Side-chain substitutions in a minibinder against an LRRNT domain-containing protein

The target was an LRRNT domain-containing protein from Clupeocephala, possibly a single domain of it.

Target sequence: MYLLVLVHILQSTLLAVQSCPSLCACTYGLVQCSDPGISAVPINVPADTVKLRLEKTLISRVPRAAFYNLSELRFLWLTYNSVTSIHPSSFVNLKALRELRLDGNLLTSFPWEGLRDMPRLQTLGLHNNRLSSLPAHAALFLPNITYLDLSSNRCVQIPQNHGA

Starting binder sequence: MEEEVEIIIRVEGKDITIKVKAPPGVKVIIINMDREGEKYLIILAINKNGKSKSVKVNLEKIAKNSKNKEAKVKIKL

Modelled complex:
Amino acid sequence: MYLLVLVHILQSTLLAVQSCPSLCACTYGLVQCSDPGISAVPINVPADTVKLRLEKTLISRVPRAAFYNLSELRFLWLTYNSVTSIHPSSFVNLKALRELRLDGNLLTSFPWEGLRDMPRLQTLGLHNNRLSSLPAHAALFLPNITYLDLSSNRCVQIPQNHGA
Amino acid sequence: MEEEVEIIIRVEGKDITIKVKAPPGVKVIIINMDREGEKYLIILAINKNGKSKSVKVNLEKIAKNSKNKEAKVKIKL
């Protein structure tokens, strides 16, 4: 009886643990992480987060389904990190996302086809990266995008498609 | 019927105000770019039939040479 009660309490406490990623500050709907001790996209961001700021960390890649749990996220800032790669499926389940900022990274390419996973995205910031081209059909993947920032890149060759 | 998009761009210091007047079913995308220190907007208009046109607008010329620091741009599809 006594040992079973202790196990029950520990399991209940573990299940009730409200997560805030280490080295981050969490308030209602907002998670901010700006510590250079962060080298990977946090996996325990609360599911009800509306705004996630990952700024001035050592994150270098955005893996497949990195934000799958965050279907209510409206603002994602991955600014001034060291991101060199983004998996084409990194943005799956970002159904509510309106703004994605990747300013101040080391991107040489962006997975434009992945924008299909963000049907509500209106603003895409890619300022201060190393992008050298915009693919011919990029506009076809931007059904709700009204603003695209490509300033301070290595670019720009804009592909011409007179039929589109 | 000719579809026309009107864009009014005002440059106030570092702030840029863009007003877009477009017919129903015409999508307008504003692309901020620069090259060799000069800032540009590429304004892309796309109608329901997939016809598209773009205009390149030099923001530094608006800031320097306009009386009101304002430019009006028209795109006809």

All structures and outcomes below were computed rather than measured, with each effect judged at the predicted interface.

The first variant made the binder substitutions D15->E and M33->Q, and was predicted to be deleterious relative to the starting design, which remained the baseline. M33, on the binder's third strand, had rested against the target's hydrophobic V156 and I158, while D15 had no lasting contact. The variant could not be placed reliably on the target, so its new contacts were unknown.

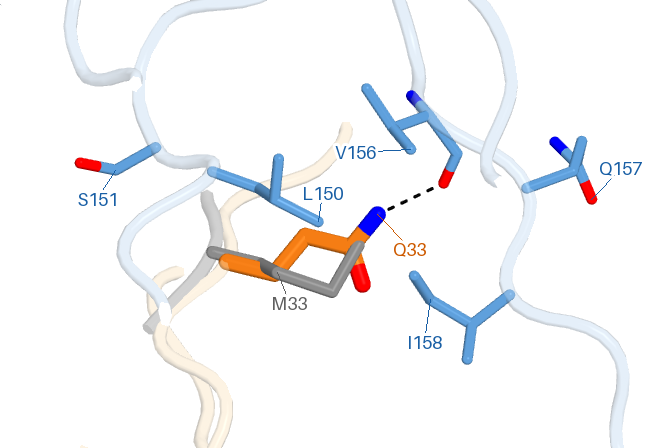
M33->Q near target V156 and I158, with the old side chain gray, the new one orange and target residues blue. These views use one predicted model apiece and draw its polar contacts as dashes; the description keeps to bonds found in a majority of the models.

With K27->H, V28->M, I31->L and G50->S, the modelled interface deteriorated. Binder K27 had hydrogen-bonded to the backbone of target P143, and I31 had leaned on target L148, whereas V28 and G50 only grazed the surface. No dependable complex emerged to show which substitution mattered.

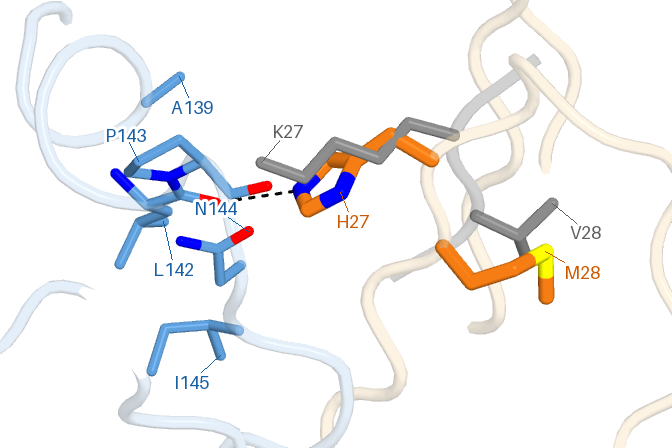
K27->H and V28->M beside target P143, N144 and I145.

Combining K27->W, I31->M, D34->Q and S52->A was expected to hurt badly. Besides altering the side chains at target P143 and L148, it removed an aspartate that had hydrogen-bonded to target S152. Losing polar contacts may have contributed, but the variant's placement was too uncertain to tell.

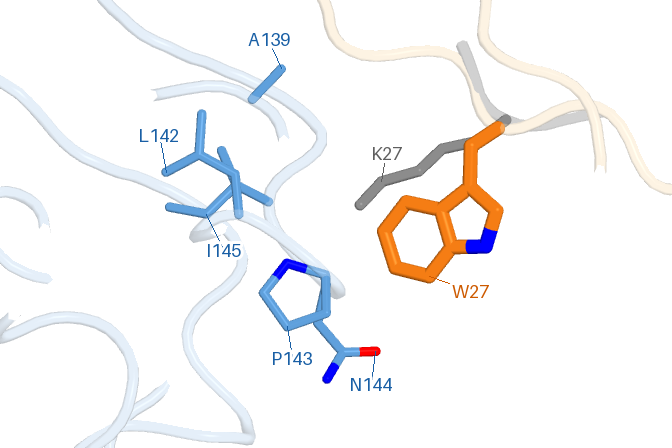
K27->W laid onto the baseline's pose, near target L142, P143 and N144.

The predicted effect of N32->H with D34->H was negative. Binder N32 had lain against target Y147 and D149, hydrogen-bonding to the tyrosine, and D34 had met target S151 and S152. Histidine rings may have fitted this polar stretch less well than the small originals, though there was no reliable structure to confirm it.

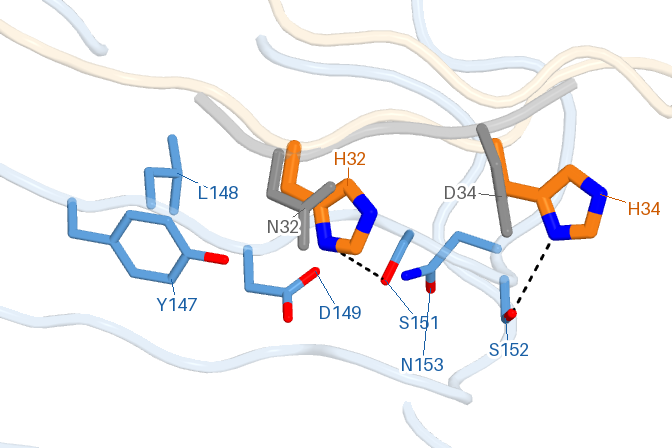
N32->H and D34->H alongside target Y147, D149, S151 and S152.

N32->Q with I42->V was predicted to be deleterious. Glutamine kept the hydrogen bond to target Y147 and the backbone bonds to target L148, L150 and S151. Valine, on the binder's fourth strand, still reached target I158. These essentially unchanged contacts did not explain the decline.

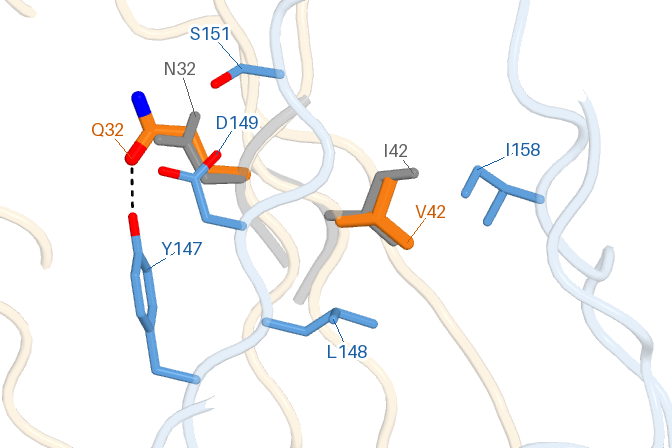
N32->Q and I42->V with target Y147, D149 and I158.

The next variant carried K27->A, N32->R and M33->Q, and the modelled interface deteriorated. A27 still touched target P143 but could not donate lysine's hydrogen bond, and R32 lay along target Y147 and D149 without asparagine's bond to the tyrosine. Q33 exchanged packing against target V156 for a hydrogen bond to its backbone, and binder I46 reached target A139. The gains apparently did not cover the losses.

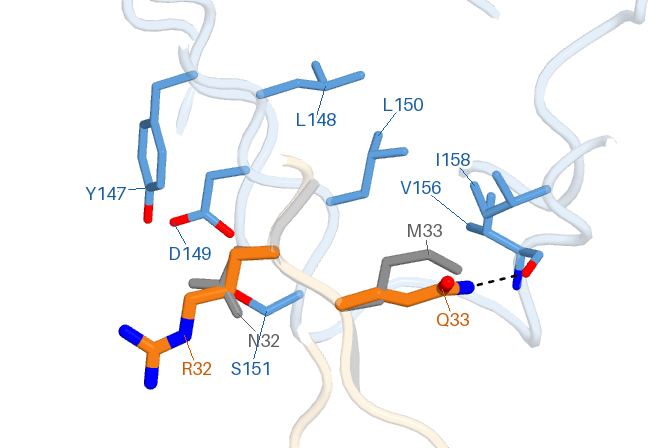
N32->R and M33->Q with target Y147, D149, V156 and I158.

Pairing N32->E with V73->L was expected to hurt. Binder V73 had no persistent contact, whereas position 32 sat beside target D149. Repulsion between the two carboxylates was a plausible cause, although the variant's binding mode was unresolved.

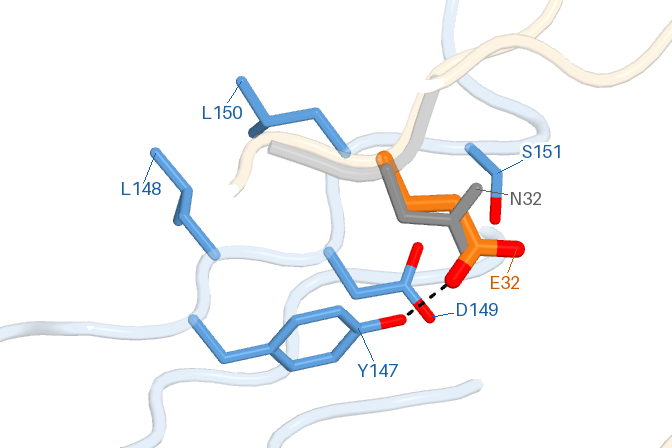
N32->E next to target Y147, D149 and S151.

I29->W with N32->R was predicted to be beneficial, and this variant became the baseline. Binder I29 had only brushed target I145 and T146, but tryptophan spread across target L134, A138, A139 and L142, a nonpolar patch suited to a broad ring. R32 lost the hydrogen bond to target Y147, kept the backbone pairing and brought a positive charge near target D149.

Elsewhere, binder V28 gained backbone bonding with target N144, binder I18 and V20 met target Y147 and I145 respectively, and binder K27 left target P143. The tryptophan's new contacts made it a likely contributor, but neither substitution was tested alone.

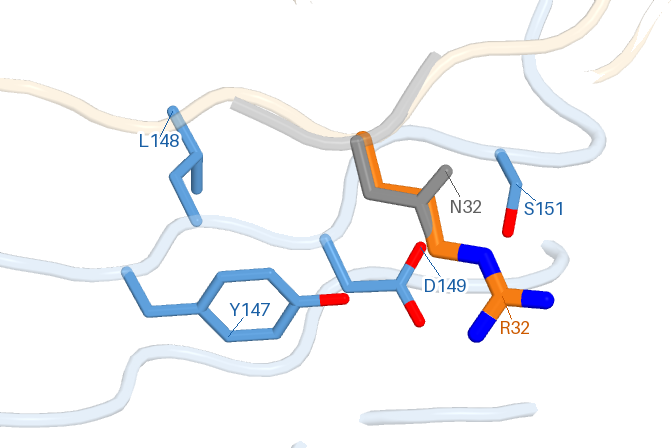
N32->R beside target Y147, D149 and S151.

On adding K27->A, M33->Q, I42->T and S52->Q, the modelled interface improved, and all four entered the baseline. A27 settled against target P143, where lysine had been touching N144. Q33 kept methionine's contact with target I158 and added a hydrogen bond to the backbone of target V156, while T42 engaged I158 more fully than isoleucine had. On the binder's fifth strand, Q52 replaced a marginal serine contact with hydrogen bonds to the backbone of target P159 and H162.

Binder W29 also reached target L115 and binder I46 met target L140, though binder I18 lost its contact. K27->A and M33->Q had both appeared in a rejected variant, a reminder that the outcome of a group does not settle the value of each member.

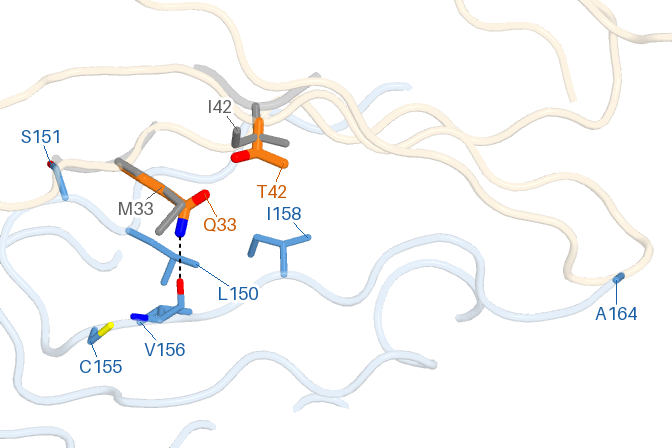
M33->Q and I42->T near target V156 and I158.

The reversions W29->I, R32->N and Q52->S had a strongly negative predicted effect. W29 had been surrounded by target residues including W112, L115, L134 and L148, and had hydrogen-bonded to the backbone of target L142. Isoleucine offers neither that reach nor a side-chain donor. This may explain why no credible complex formed in the model, but R32 and Q52 were removed at the same time.

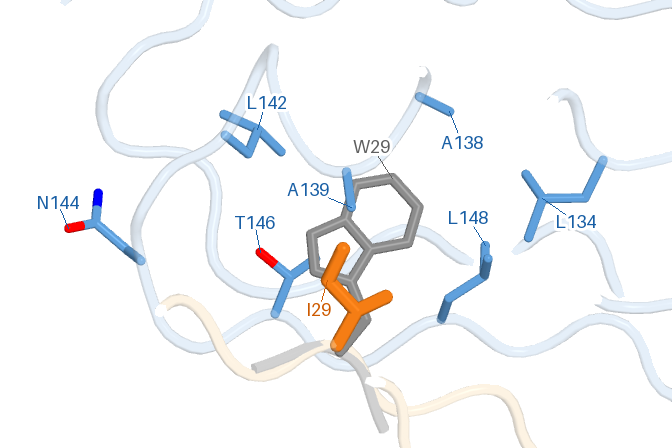
W29->I laid onto the baseline's pose, among target L134, A138, A139 and L142.

I30->Q with S54->Y was predicted to be highly deleterious. Binder I30 had paired its backbone with target T146 and L148 and set its side chain against Y147, while S54 was peripheral. A branched, nonpolar residue favors strand geometry and can cover an aromatic ring, and glutamine may have done both less well. The variant's position on the target was left uncertain.

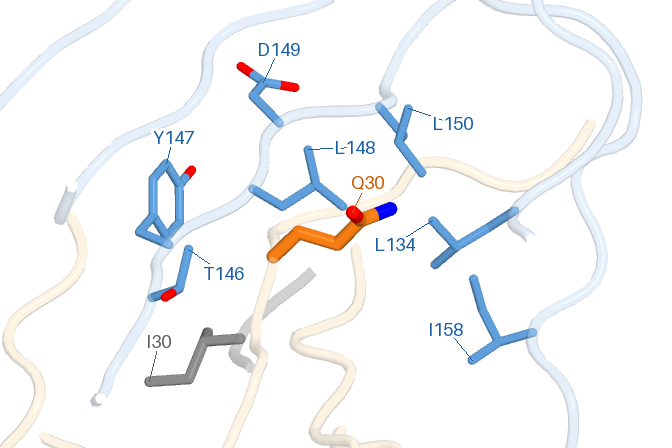
I30->Q laid onto the baseline's pose, beside target T146, Y147 and L148.

With R32->L, D34->S, Q52->Y and K53->L, the modelled interface deteriorated sharply. The variant took away the positive charge near target D149, shortened the side chain at target S151 and S152, and replaced the glutamine near target P159. Leucine may have been a poor match for the polar surroundings of position 32, but without a trustworthy structure the causes could not be separated.

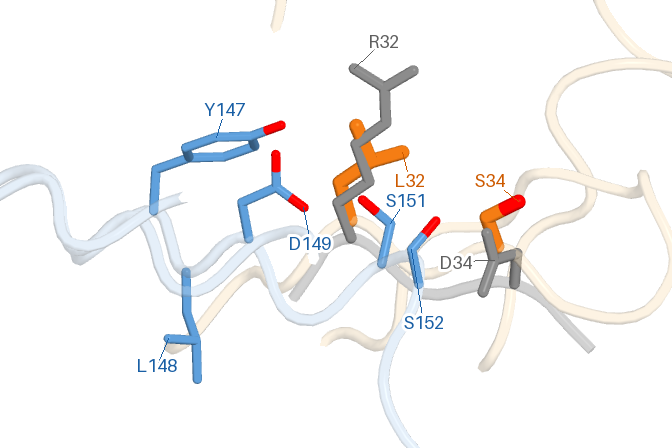
R32->L and D34->S laid onto the baseline's pose, with target Y147, D149, S151 and S152.

A22->P with D34->K was predicted to be neutral, and neither was carried forward. The proline, in a binder loop, made a new contact with target I145, while K34 lost aspartate's bond to the backbone of target S152 and scarcely reached S151. Binder R35 met target H127, and binder I46 and G50 engaged target H137. Gains and losses may have cancelled.

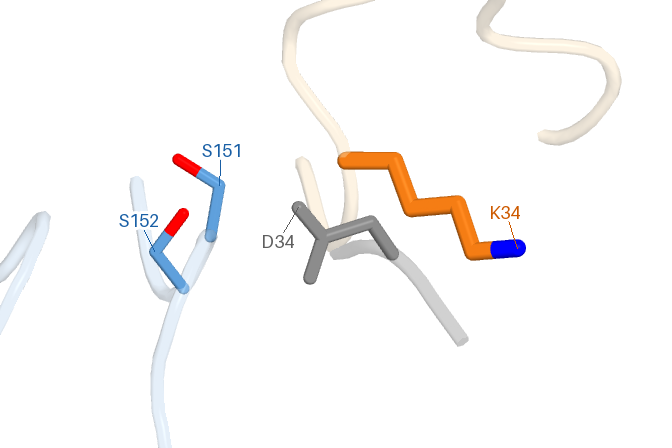
D34->K beside target S151 and S152.

Together, E12->K, P24->K and Y40->F were expected to help, and they joined the baseline. None of these positions held a stable contact with the target before or after. Elsewhere, binder I46 came against target H137 and the backbone of binder G50 hydrogen-bonded to it. The preceding neutral variant had gained those contacts too, so they did not fully explain a benefit that was presumably indirect.

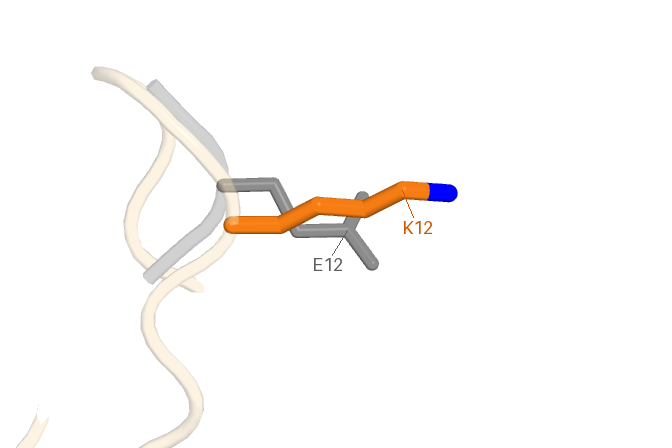
E12->K, with no target residue close enough to be drawn.

For A27->L, V28->A, I31->L and R32->Q, the predicted effect was strongly negative. All four lay on the binder's third strand, where V28 and R32 had paired with the target's backbone, A27 had touched target P143, and I31 had nestled among target L148, L150 and I158. Replacing valine and isoleucine with residues less inclined to form strands may have unsettled this pairing, though the new arrangement could not be modelled with confidence.

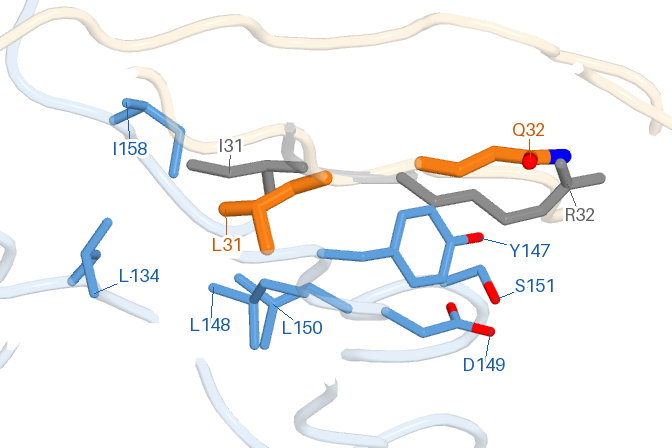
R32->Q and I31->L laid onto the baseline's pose, near target Y147, L148, D149 and L150.

A variant with Q33->M, I46->Y, N49->F and S54->Y was expected to hurt considerably. M33 lay against target V156 and I158 but lacked glutamine's hydrogen bond. Y46 kept target A139 and L140 but lost H137, as did binder G50. Y54 traded serine's hydrogen bond to target Q160 for contact with I158, and F49 found no steady partner. Extra nonpolar bulk seemingly failed to make up for the lost polar contacts.

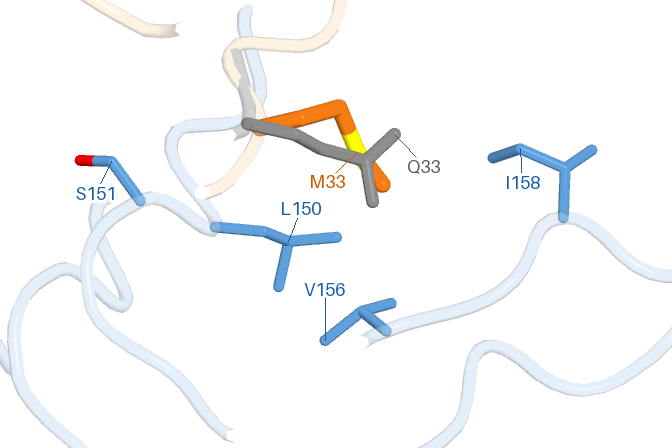
Q33->M near target V156 and I158.

After I31->M, T42->I and N49->Y, the modelled interface deteriorated greatly. M31 retained target L148 and I158 but lost L150, I42 still touched target I158, and Y49 made no lasting contact. The binder shifted, losing the hydrogen bonds from its W29 to target L142 and from its G50 to target H137. Altered packing around I158 may have caused that movement, so that modest local changes had distant costs.

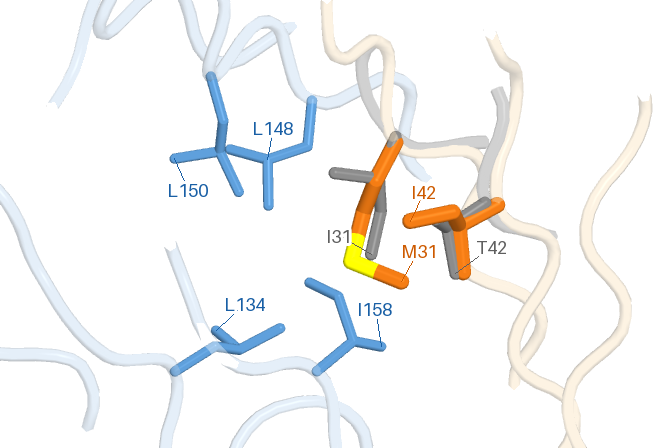
I31->M and T42->I with target L148, L150 and I158.

V20->F with R32->I was predicted to be severely deleterious. Binder V20 had sat against target I145, where phenylalanine may have been too large, and isoleucine could not reproduce arginine's length or charge beside target Y147 and D149. Both explanations stayed tentative because no reliable placement was found.

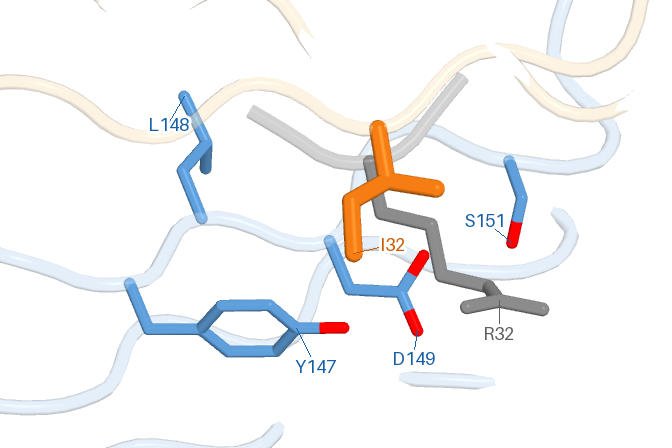
R32->I laid onto the baseline's pose, beside target Y147 and D149.

The best design overall carried I29->W and N32->R, then K27->A, M33->Q, I42->T and S52->Q, and then E12->K, P24->K and Y40->F. Its interface was modelled with confidence and was predicted to be far better than that of the starting design.

Final binder sequence: MEEEVEIIIRVKGKDITIKVKAPKGVAVWIIRQDREGEKFLTILAINKNGKQKSVKVNLEKIAKNSKNKEAKVKIKL

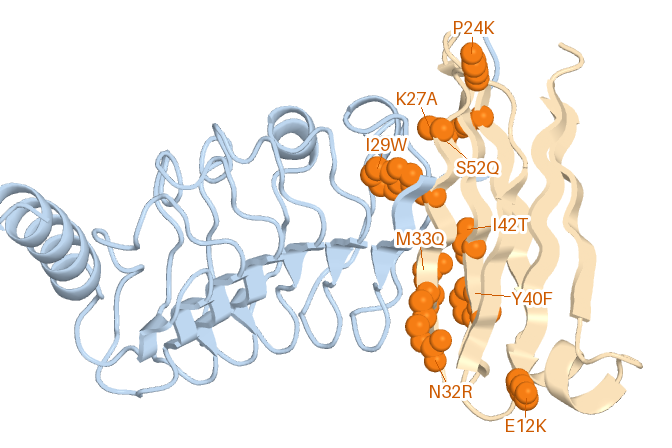
The whole final complex, with the target pale blue, the binder pale orange and side chains that differ from the start as orange spheres.

The predictions favored a binder whose third strand paired, through the backbone of V28, I30 and R32, with the target stretch from N144 to S151. Along that strand they favored a large aromatic hydrogen-bond donor at 29 for the nonpolar patch around target L134, and isoleucines at 30 and 31 for target Y147 and for L148, L150 and I158. The preferred side chains then turned polar, with arginine at 32 beside target D149, glutamine at 33 for the backbone of target V156, and aspartate at 34 near target S152, although lysine was tolerated there in one combination. Compact binder residues V20, A27, T42 and I46 supported the strand, while G50, Q52 and S54 added hydrogen bonds to target loops.

The predictions disfavored variants that removed W29, replaced I30 or I31, put an acidic or purely aliphatic residue at 32, or introduced aromatic bulk at binder positions 20, 27, 46, 49, 52 or 54. Because every variant changed several residues, these preferences were better supported as combinations than as rules for single positions.